Substitutions in a nanobody designed against uridylate kinase

The target was uridylate kinase, an enzyme that phosphorylates UMP to UDP. The modelled site combined helix, strand and loop residues from both ends of the sequence shown, which may be one domain of the protein.

Target sequence: MKIDVVIKVGGSLGTWKGIGKLLDSIERWKGSTNVLVVPGGGVFADLVRAEYRRSRLSERAAHRMAVLAMDQYGLQLCDLASRAEPASSLNQVMQVIRGGRLPVYLPSRSLARRDPFKPSWEVTSDSIAAYIAGLVKADALLLLKSVDGIFARDPKIDPSAPLLPSVARSHLSRYSGVDREFGRWLNGIDCCWIINGTRQARVKEWLESGKTVGTCVVMRGVRQNKQD

Starting nanobody, 113 residues: DVQLQASGGGSVQAGGSLRLSCVASQNVLRTNLIGWYRQVPGSQRERVALIVGDHLIYAGSVEGRFTISRDNAKNSIYLQMNNLKPEDSAVYYCRAFGRGFYWGQGTQVTVSS

Predicted complex (target, then binder):
């Protein structure tokens, strides 16, 4: 048994009232796809960031606390959904899947044992989710955000900025949609998409066909498919 | 149930060519994540050539020698393999995504020096 897709649930989705229904719907829409959910940091990571500034925490302590915040957000997601269960090891992930439920990964235990990241705020849950996708040898990574994907310019500054339907992996650091280190962790991932998780039909469409409105991260291509 | 049927494998001398075909029982081959993998006994399957959305992605070891293509009318994908080398010898599998990941039966490719 193998994890096929890692779905990262962005922290901003934790305050969206539809998140529990989305997670239960993913369990129905995935068909035979083995999905692992990786949580972002949610409001819990925001508190770590505020405390880092206020208490002058070391970057090592703040990084560790931010990883624990991902566990807290993951537990919140499991409570808000009816068919999601937390898992802290690959064995537990597989047990949740065999039980017909959606595993939500709690990363703190595995990262406590081995953490490949330099503590810094330039590494976020996006990079951690990509790292986990590599560890479980997933074929695809889907990032669920509260925006439509990666834009040519920050849409908060320029609302007319166009959504980019694709971005080369090597160019990801040029844009504000993911953290600066994200592209470096995509080794071995065949397919990576960034889509708006509040647009539930797009999540369904992606699980059904591997494409929807959003941004496709292009790993390495020699020719573009121009057929049909 | 989706069924993928791969064919076109065989034996060929180094420098030769083969064309693999994969036909689906349903329109799953119109997906936006589909392609070819290969496996040498005792090793993990490796990606050979993928169609990801509007992009074609090749393993570095086959780039310039292999070409993936799709014919939606025939519900098929193909792998044209040119200038074959002994290290290309493997079982080749097709794979498609859509509410699951589906594997074809493997087809053996053997390249003799």
């Amino acid at each position: 048994m193998k994890i096929d897709v890692v779905i990262k649930v962005g922290g901003s989705l934790g305050t969206w009232k539809g998140i529990g229904k989305l997670l239960d719907s993913i369990e129905r829409w995935k068909g035979s796809t083995n999905v692992l959910v990786v949580p972002g940091g949610g409001v819990f990571a925001d508190l770590v960031r505020a405390e880092y500034r206020r208490s002058r925490l070391s970057e090592r302590a703040a990084h560790r606390m931010a990883v624990l915040a991902m566990d807290q957000y993951g537990l919140q997601l499991c409570d808000l959904a009816s068919r999601a269960e937390p898992a802290s090891s690959l064995n537990q992930v597989m047990q949740v899947i065999r039980g017909g439920r959606l595993p939500v990964y709690l990363p703190s235990r595995s990262l406590a044992r081995r953490d490949p990241f330099k503590p810094s705020w330039e590494v976020t849950s996006d990079s951690i989710a990509a790292y986990i996708a590599g560890l479980v040898k997933a074929d695809a990574l889907l990032l669920l955000k509260s925006v439509d994907g990666i834009f040519a310019r920050d849409p908060k500054i320029d609302p007319s900025a166009p959504l980019l339907p694709s971005v080369a992996r090597s160019h990801l650091s040029r844009y504000s949609g993911v953290d600066r280190e994200f592209g470096r962790w995509l080794n071995g991932i065949d397919c990576c998409w960034i889509i708006n998780g509040t647009r539930q039909a797009r999540v369904k469409e992606w699980l059904e066909s591997g494409k929807t409105v959003g941004t496709c991260v292009v790993m390495r291509g020699v020719r573009q498919n121009k057929q049909d | 149930d989706v069924q993928l049927q791969a064919s076109g494998g065989g034996s060929v001398q180094a420098g030769g060519s083969l064309r693999l075909s994969c036909v689906a029982s349903q329109n799953v081959l119109r997906t936006n994540l589909i392609g070819w993998y290969r496996q040498v006994p005792g090793s993990q399957r490796e990606r050979v050539a993928l169609i990801v959305g509007d992009h074609l992605i090749y393993a570095g070891s086959v780039e310039g020698r292999f070409t993936i293509s799709r014919d939606n009318a025939k519900n098929s994908i193909y792998l044209q393999m040119n200038n074959l080398k002994p290290e290309d010898s493997a079982v080749y599998y097709c794979r498609a995504f859509g509410r699951g990941f589906y594997w074809g039966q493997g087809t053996q490719v053997t390249v003799s020096s």

All structures and outcomes were computed, so each comparison rested on a predicted interface and none on an assay. Numbering is sequential along each chain, not by an antibody scheme. Each substitution was made in the binder and judged against the best design so far, initially the starting nanobody.

Given Asp54→Leu in CDR2, the variant was expected to bind far less well than the starting design. Asp54 had formed a salt bridge with target Lys211, which leucine cannot do. The variant could not be placed reliably on the target, so the lost charge pair was only an inferred cause.

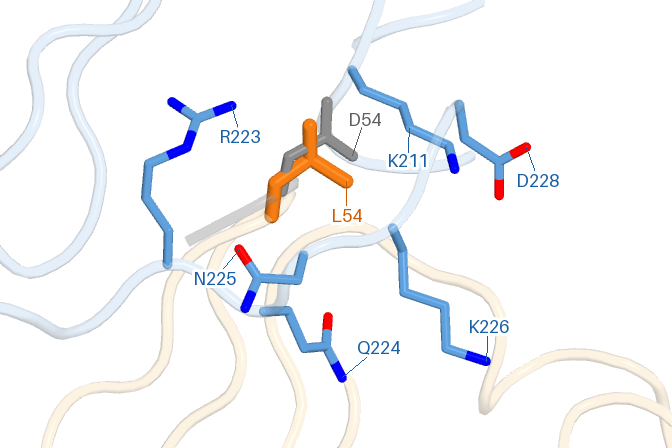
Asp54→Leu, with the old side chain in gray, the new one in orange and target residues, including Lys211 and Arg223, in blue. Each close-up shows one of several predicted models, with close polar atoms joined by dashes; the text follows the consensus of the predictions, so the two can differ.

Gly100→Met in CDR3 was expected to weaken binding greatly. The glycine backbone had hydrogen-bonded to target Thr33, and the variant had no dependable binding geometry. A loop passing this close to the target may have had no room for a side chain.

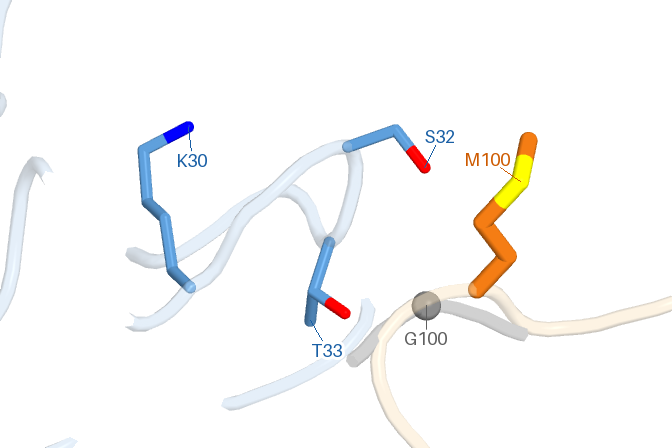
Gly100→Met beside target Lys30, Ser32 and Thr33.

Arg99→Gly in CDR3 was predicted to leave the binder holding the target less tightly. Backbone hydrogen bonds to target Ser32 and Leu207 survived, while packing against target Glu208 gave way to another backbone bond. Binder Phe101 gained contacts with target Val5 and Thr33, but binder Asn32 lost a hydrogen bond to target Ser209. The arginine side chain apparently contributed something that backbone bonds did not replace.

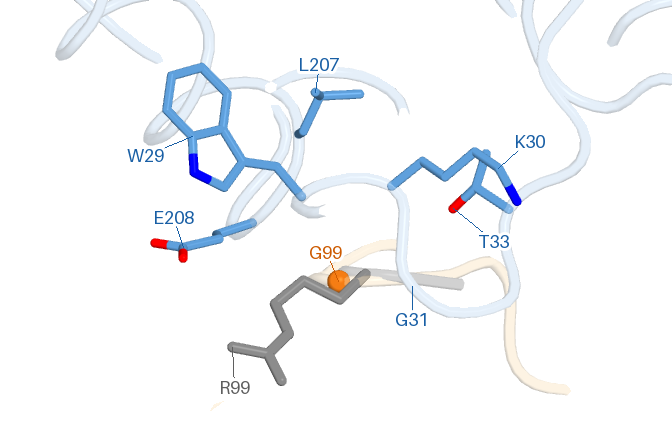
Arg99→Gly among target residues including Gly31, Leu207 and Glu208.

For Phe101→Lys in CDR3, the computed verdict was a large loss. The ring had rested against target Asp4 and Asp139. Although lysine might seem a natural partner for these acids, no credible complex emerged, suggesting that the ring's broad surface mattered more than complementary charge.

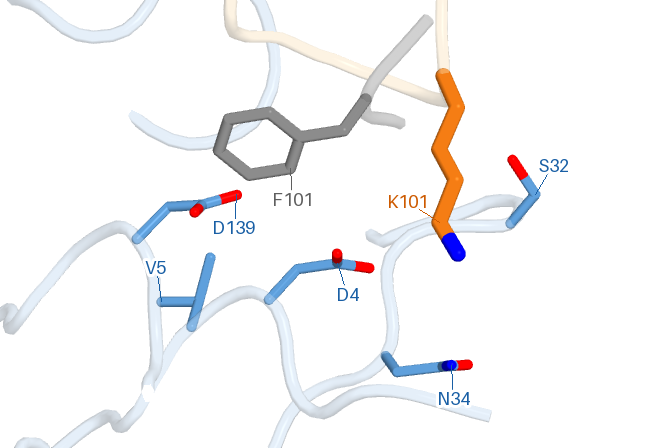
Phe101→Lys near target Asp4, Val5 and Asp139.

With Gly100→His, the variant was expected to fall far short of the best design so far. Its placement was uncertain, as with methionine. A polar ring seemed no easier to fit where the binder backbone had met target Thr33.

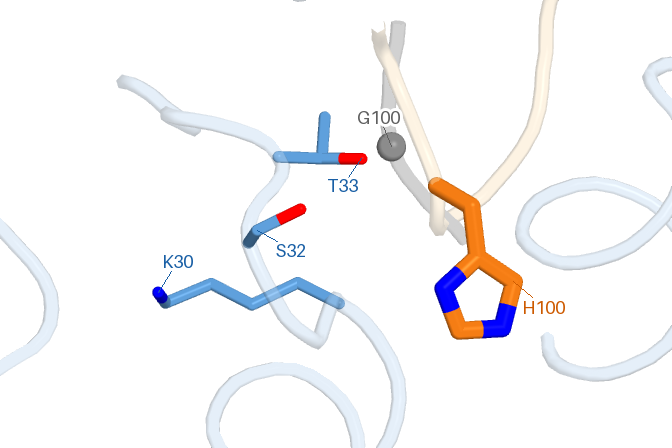
Gly100→His with target Lys30, Ser32 and Thr33.

Tyr102→Ile in CDR3 was expected to weaken binding sharply. Tyrosine had only grazed target Ser32, and isoleucine made no lasting contact. Elsewhere, binder Asp54 lost its salt bridge to target Lys211, and binder Leu33 lost contact with target Cys191. Binder Asn32 moved a hydrogen bond from target Ser209 to Gly210, while binder Phe101 gained packing against target Val5 and Thr33. These scattered shifts suggested that the tyrosine helped position the binding loops.

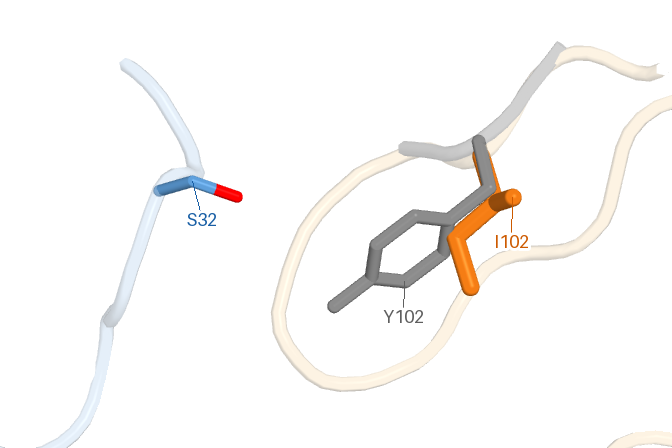
Tyr102→Ile next to target Ser32.

Asn32→Leu in CDR1 left the binder with a much looser predicted hold. Asparagine had hydrogen-bonded to the backbone of target Ser209 through both its backbone and its side chain, and lay against target Gly210 and Lys211. No reliable arrangement was found with leucine, whose branched, nonpolar side chain may have suited this exposed backbone poorly.

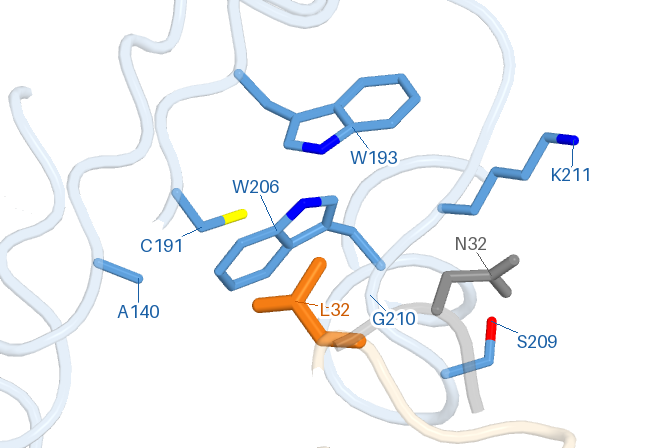
Asn32→Leu, laid onto the earlier design's pose, near target Ser209, Gly210 and Lys211.

The prediction for Leu50→Phe in CDR2 was a large loss. Leucine had sat against target Asp190, and the variant could not be positioned with confidence. The larger, rigid ring plausibly crowded that contact.

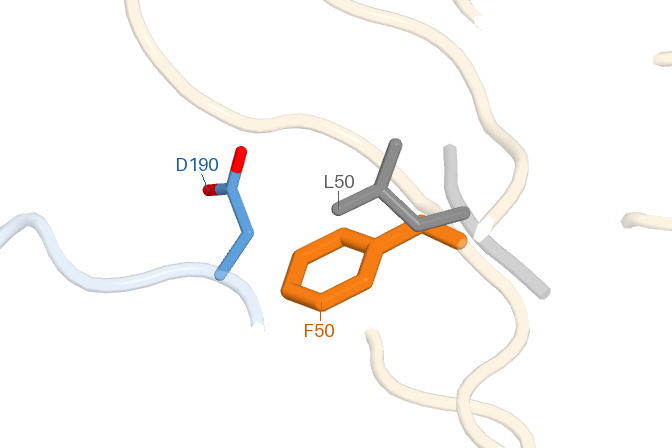
Leu50→Phe beside target Asp190.

Given Arg99→Ser, the variant was expected to bind far less well than the best design so far. Serine could in principle have kept the backbone bonds to target Ser32 and Leu207, yet no trustworthy complex resulted. Both short replacements thus pointed to a role for the long side chain against target Glu208, although the contacts did not explain why serine fared worse than glycine.

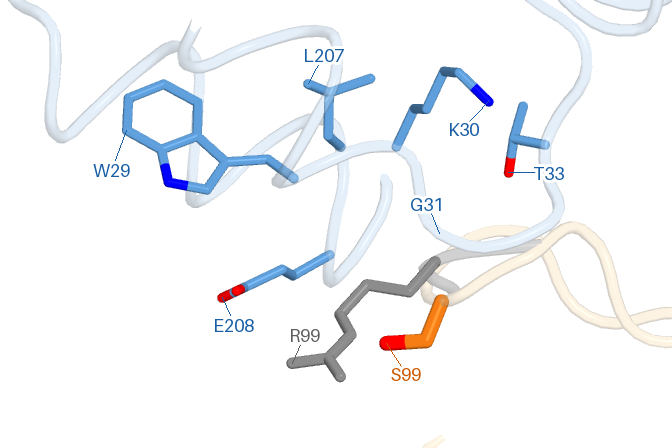
Arg99→Ser among target residues including Gly31, Leu207 and Glu208.

Gly100→Asn was expected to weaken binding severely, and the binder's position was again unresolved. Three chemically different replacements had fared alike, implying that the approach to target Thr33 needed glycine's small size or its backbone freedom.

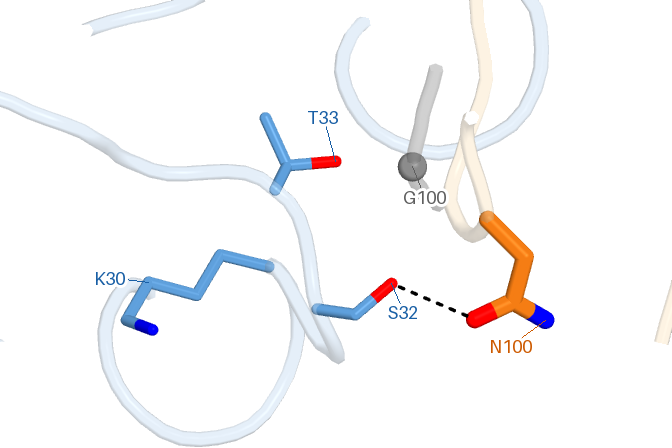
Gly100→Asn near target Lys30, Ser32 and Thr33.

Leu56→Phe in CDR2 was predicted to leave binding about as tight as before and was not retained. Both residues made a backbone hydrogen bond with target Val222 and leaned on target Gln224, so the ring appeared to add little.

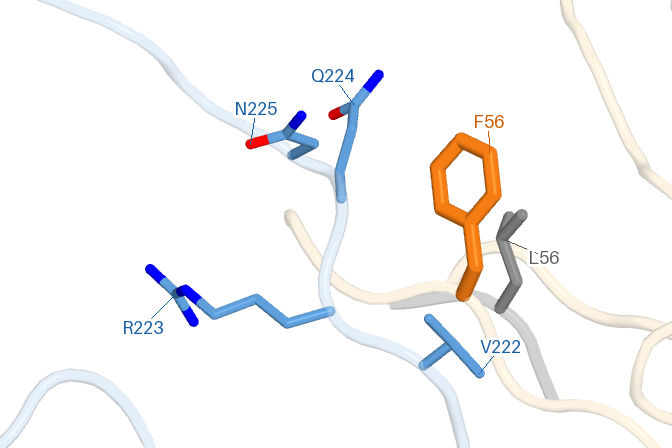
Leu56→Phe alongside target Val222, Arg223, Gln224 and Asn225.

For Val52→Tyr in CDR2, the computed result was a large loss. Tyrosine kept valine's contact with target Cys191, reached target Cys216 and Val217, and hydrogen-bonded to the target backbone at Cys192 and Val217. However, binder Phe97 lost contact with target Leu207, and binder Arg99 lost its backbone bonds to target Ser32 and Leu207. The added bulk seemed to gain local contacts at the cost of unseating CDR3.

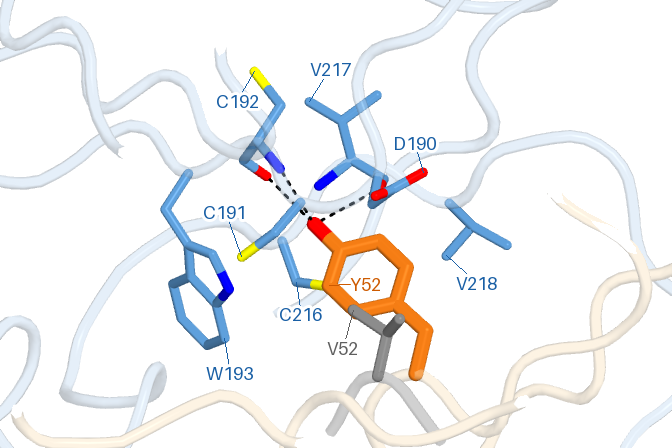
Val52→Tyr with target residues including Cys191, Cys192, Cys216 and Val217.

With Tyr58→Leu in CDR2, the variant was expected to roughly equal the best design so far, and tyrosine was kept. Either side chain only brushed target Arg220, consistent with a peripheral position.

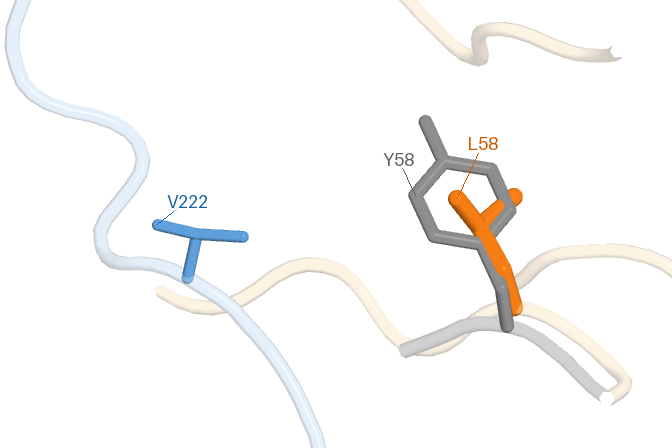
Tyr58→Leu shown with target Val222.

Asn32→Gly was expected to improve binding and was carried forward. Glycine kept the backbone-to-backbone bond with target Ser209 but gave up the side-chain bond and the packing against target Gly210 and Lys211. Binder Leu56 also lost its backbone bond to target Val222, so contacts alone did not explain the gain. Together with the leucine result, it suggested that a small, flexible residue fitted this target loop more comfortably.

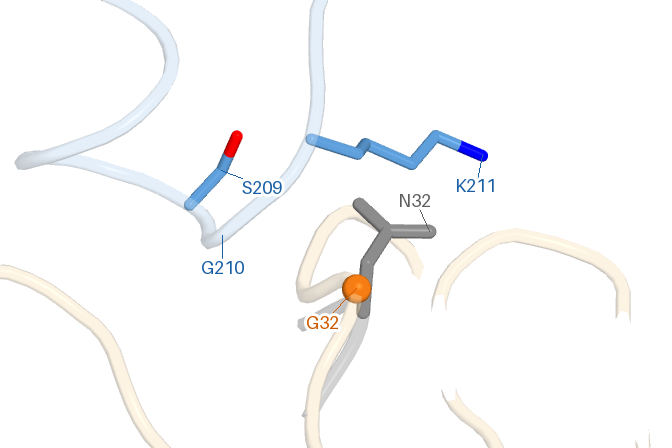
Asn32→Gly beside target Ser209, Gly210 and Lys211.

In the Gly32 design, Arg95→Tyr in CDR3 was predicted to leave binding much weaker. Arginine had formed a salt bridge with target Asp139, whereas tyrosine merely skimmed target Asp190. Binder Arg99 also lost a hydrogen bond to the backbone of target Trp29. New packing of binder Phe101 against target Thr33 apparently did not compensate.

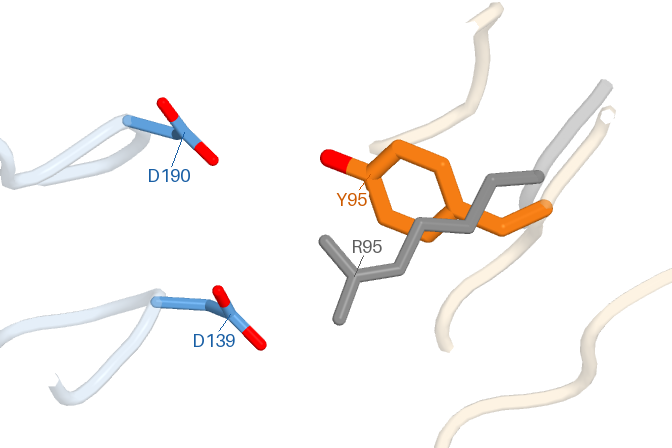
Arg95→Tyr with target Asp139 and Asp190.

The computed verdict on Arg95→Ser was a loss, though a smaller one. Serine made no persistent target contact. Both replacements removed the salt bridge to target Asp139, which argued for a positive charge here, and tyrosine's bulk may have carried a further cost.

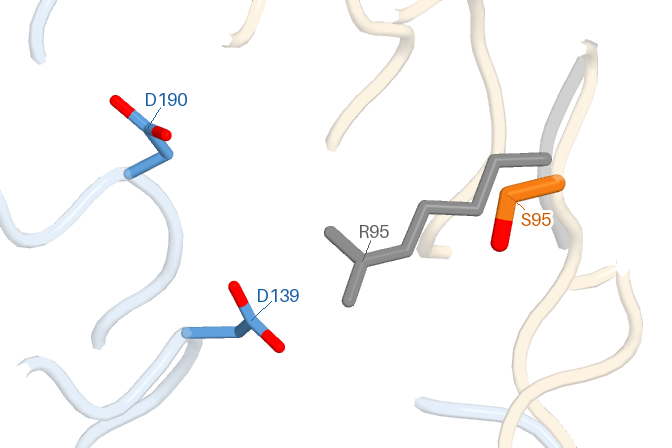
Arg95→Ser with target Asp139 and Asp190.

Given Ile57→Leu in CDR2, the variant was expected to surpass the best design so far in binding, and the substitution was kept. Isoleucine had made only glancing contact with target Met219, Arg220 and Gly221, whereas leucine settled against target Asp190 and Met219. Moving the branch point outward probably improved the fit enough to outweigh a lost hydrogen bond between binder Tyr37 and target Asp190.

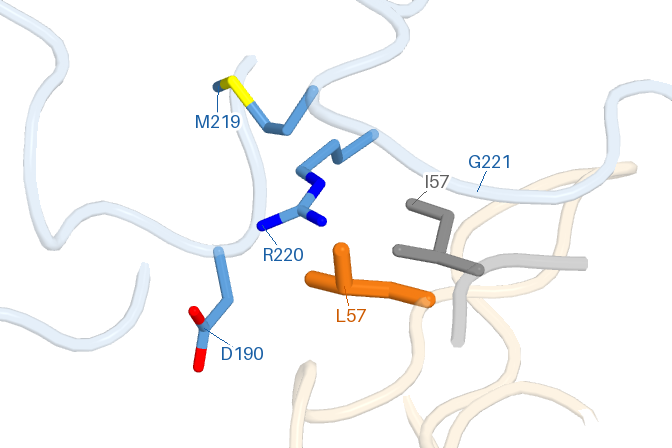
Ile57→Leu near target Asp190, Met219, Arg220 and Gly221.

The best design overall carried Asn32→Gly + Ile57→Leu. It was predicted to bind far better than the starting nanobody, and its interface was modelled with confidence.

Final sequence: DVQLQASGGGSVQAGGSLRLSCVASQNVLRTGLIGWYRQVPGSQRERVALIVGDHLLYAGSVEGRFTISRDNAKNSIYLQMNNLKPEDSAVYYCRAFGRGFYWGQGTQVTVSS

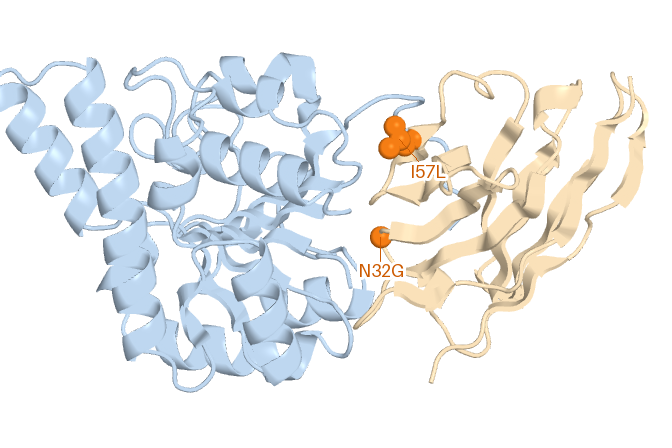
The whole final complex, with the target in pale blue, the binder in pale orange and the substitutions Asn32→Gly + Ile57→Leu as orange spheres.

Overall, the predictions favored a binder whose CDR3 lay close against the target. That meant a positive Arg95 paired with target Asp139, a long Arg99 against target Glu208 with its backbone bonded to target Ser32 and Leu207, glycine at position 100 beside target Thr33, and an aromatic Phe101 over target Asp4 and Asp139. Binder Phe97 covered a patch including target Val5, Trp206 and Leu207, and framework Arg47 and Glu63 formed salt bridges with target Asp190 and Arg220, respectively, although these three binder positions were never varied.

In the other loops, the predictions favored glycine at position 32 against target Ser209, and moderately sized aliphatic residues (Leu50, Val52 and Leu57) around target Asp190, Cys191 and Met219. Binder positions 56 and 58 tolerated the substitutions tried. The predictions disfavored adding a side chain at 100, putting aromatic rings at 50 or 52, placing leucine at 32 or lysine at 101, shortening Arg99, and removing the charge of Asp54 or Arg95. They also favored keeping Tyr102, despite its slight contact with the target.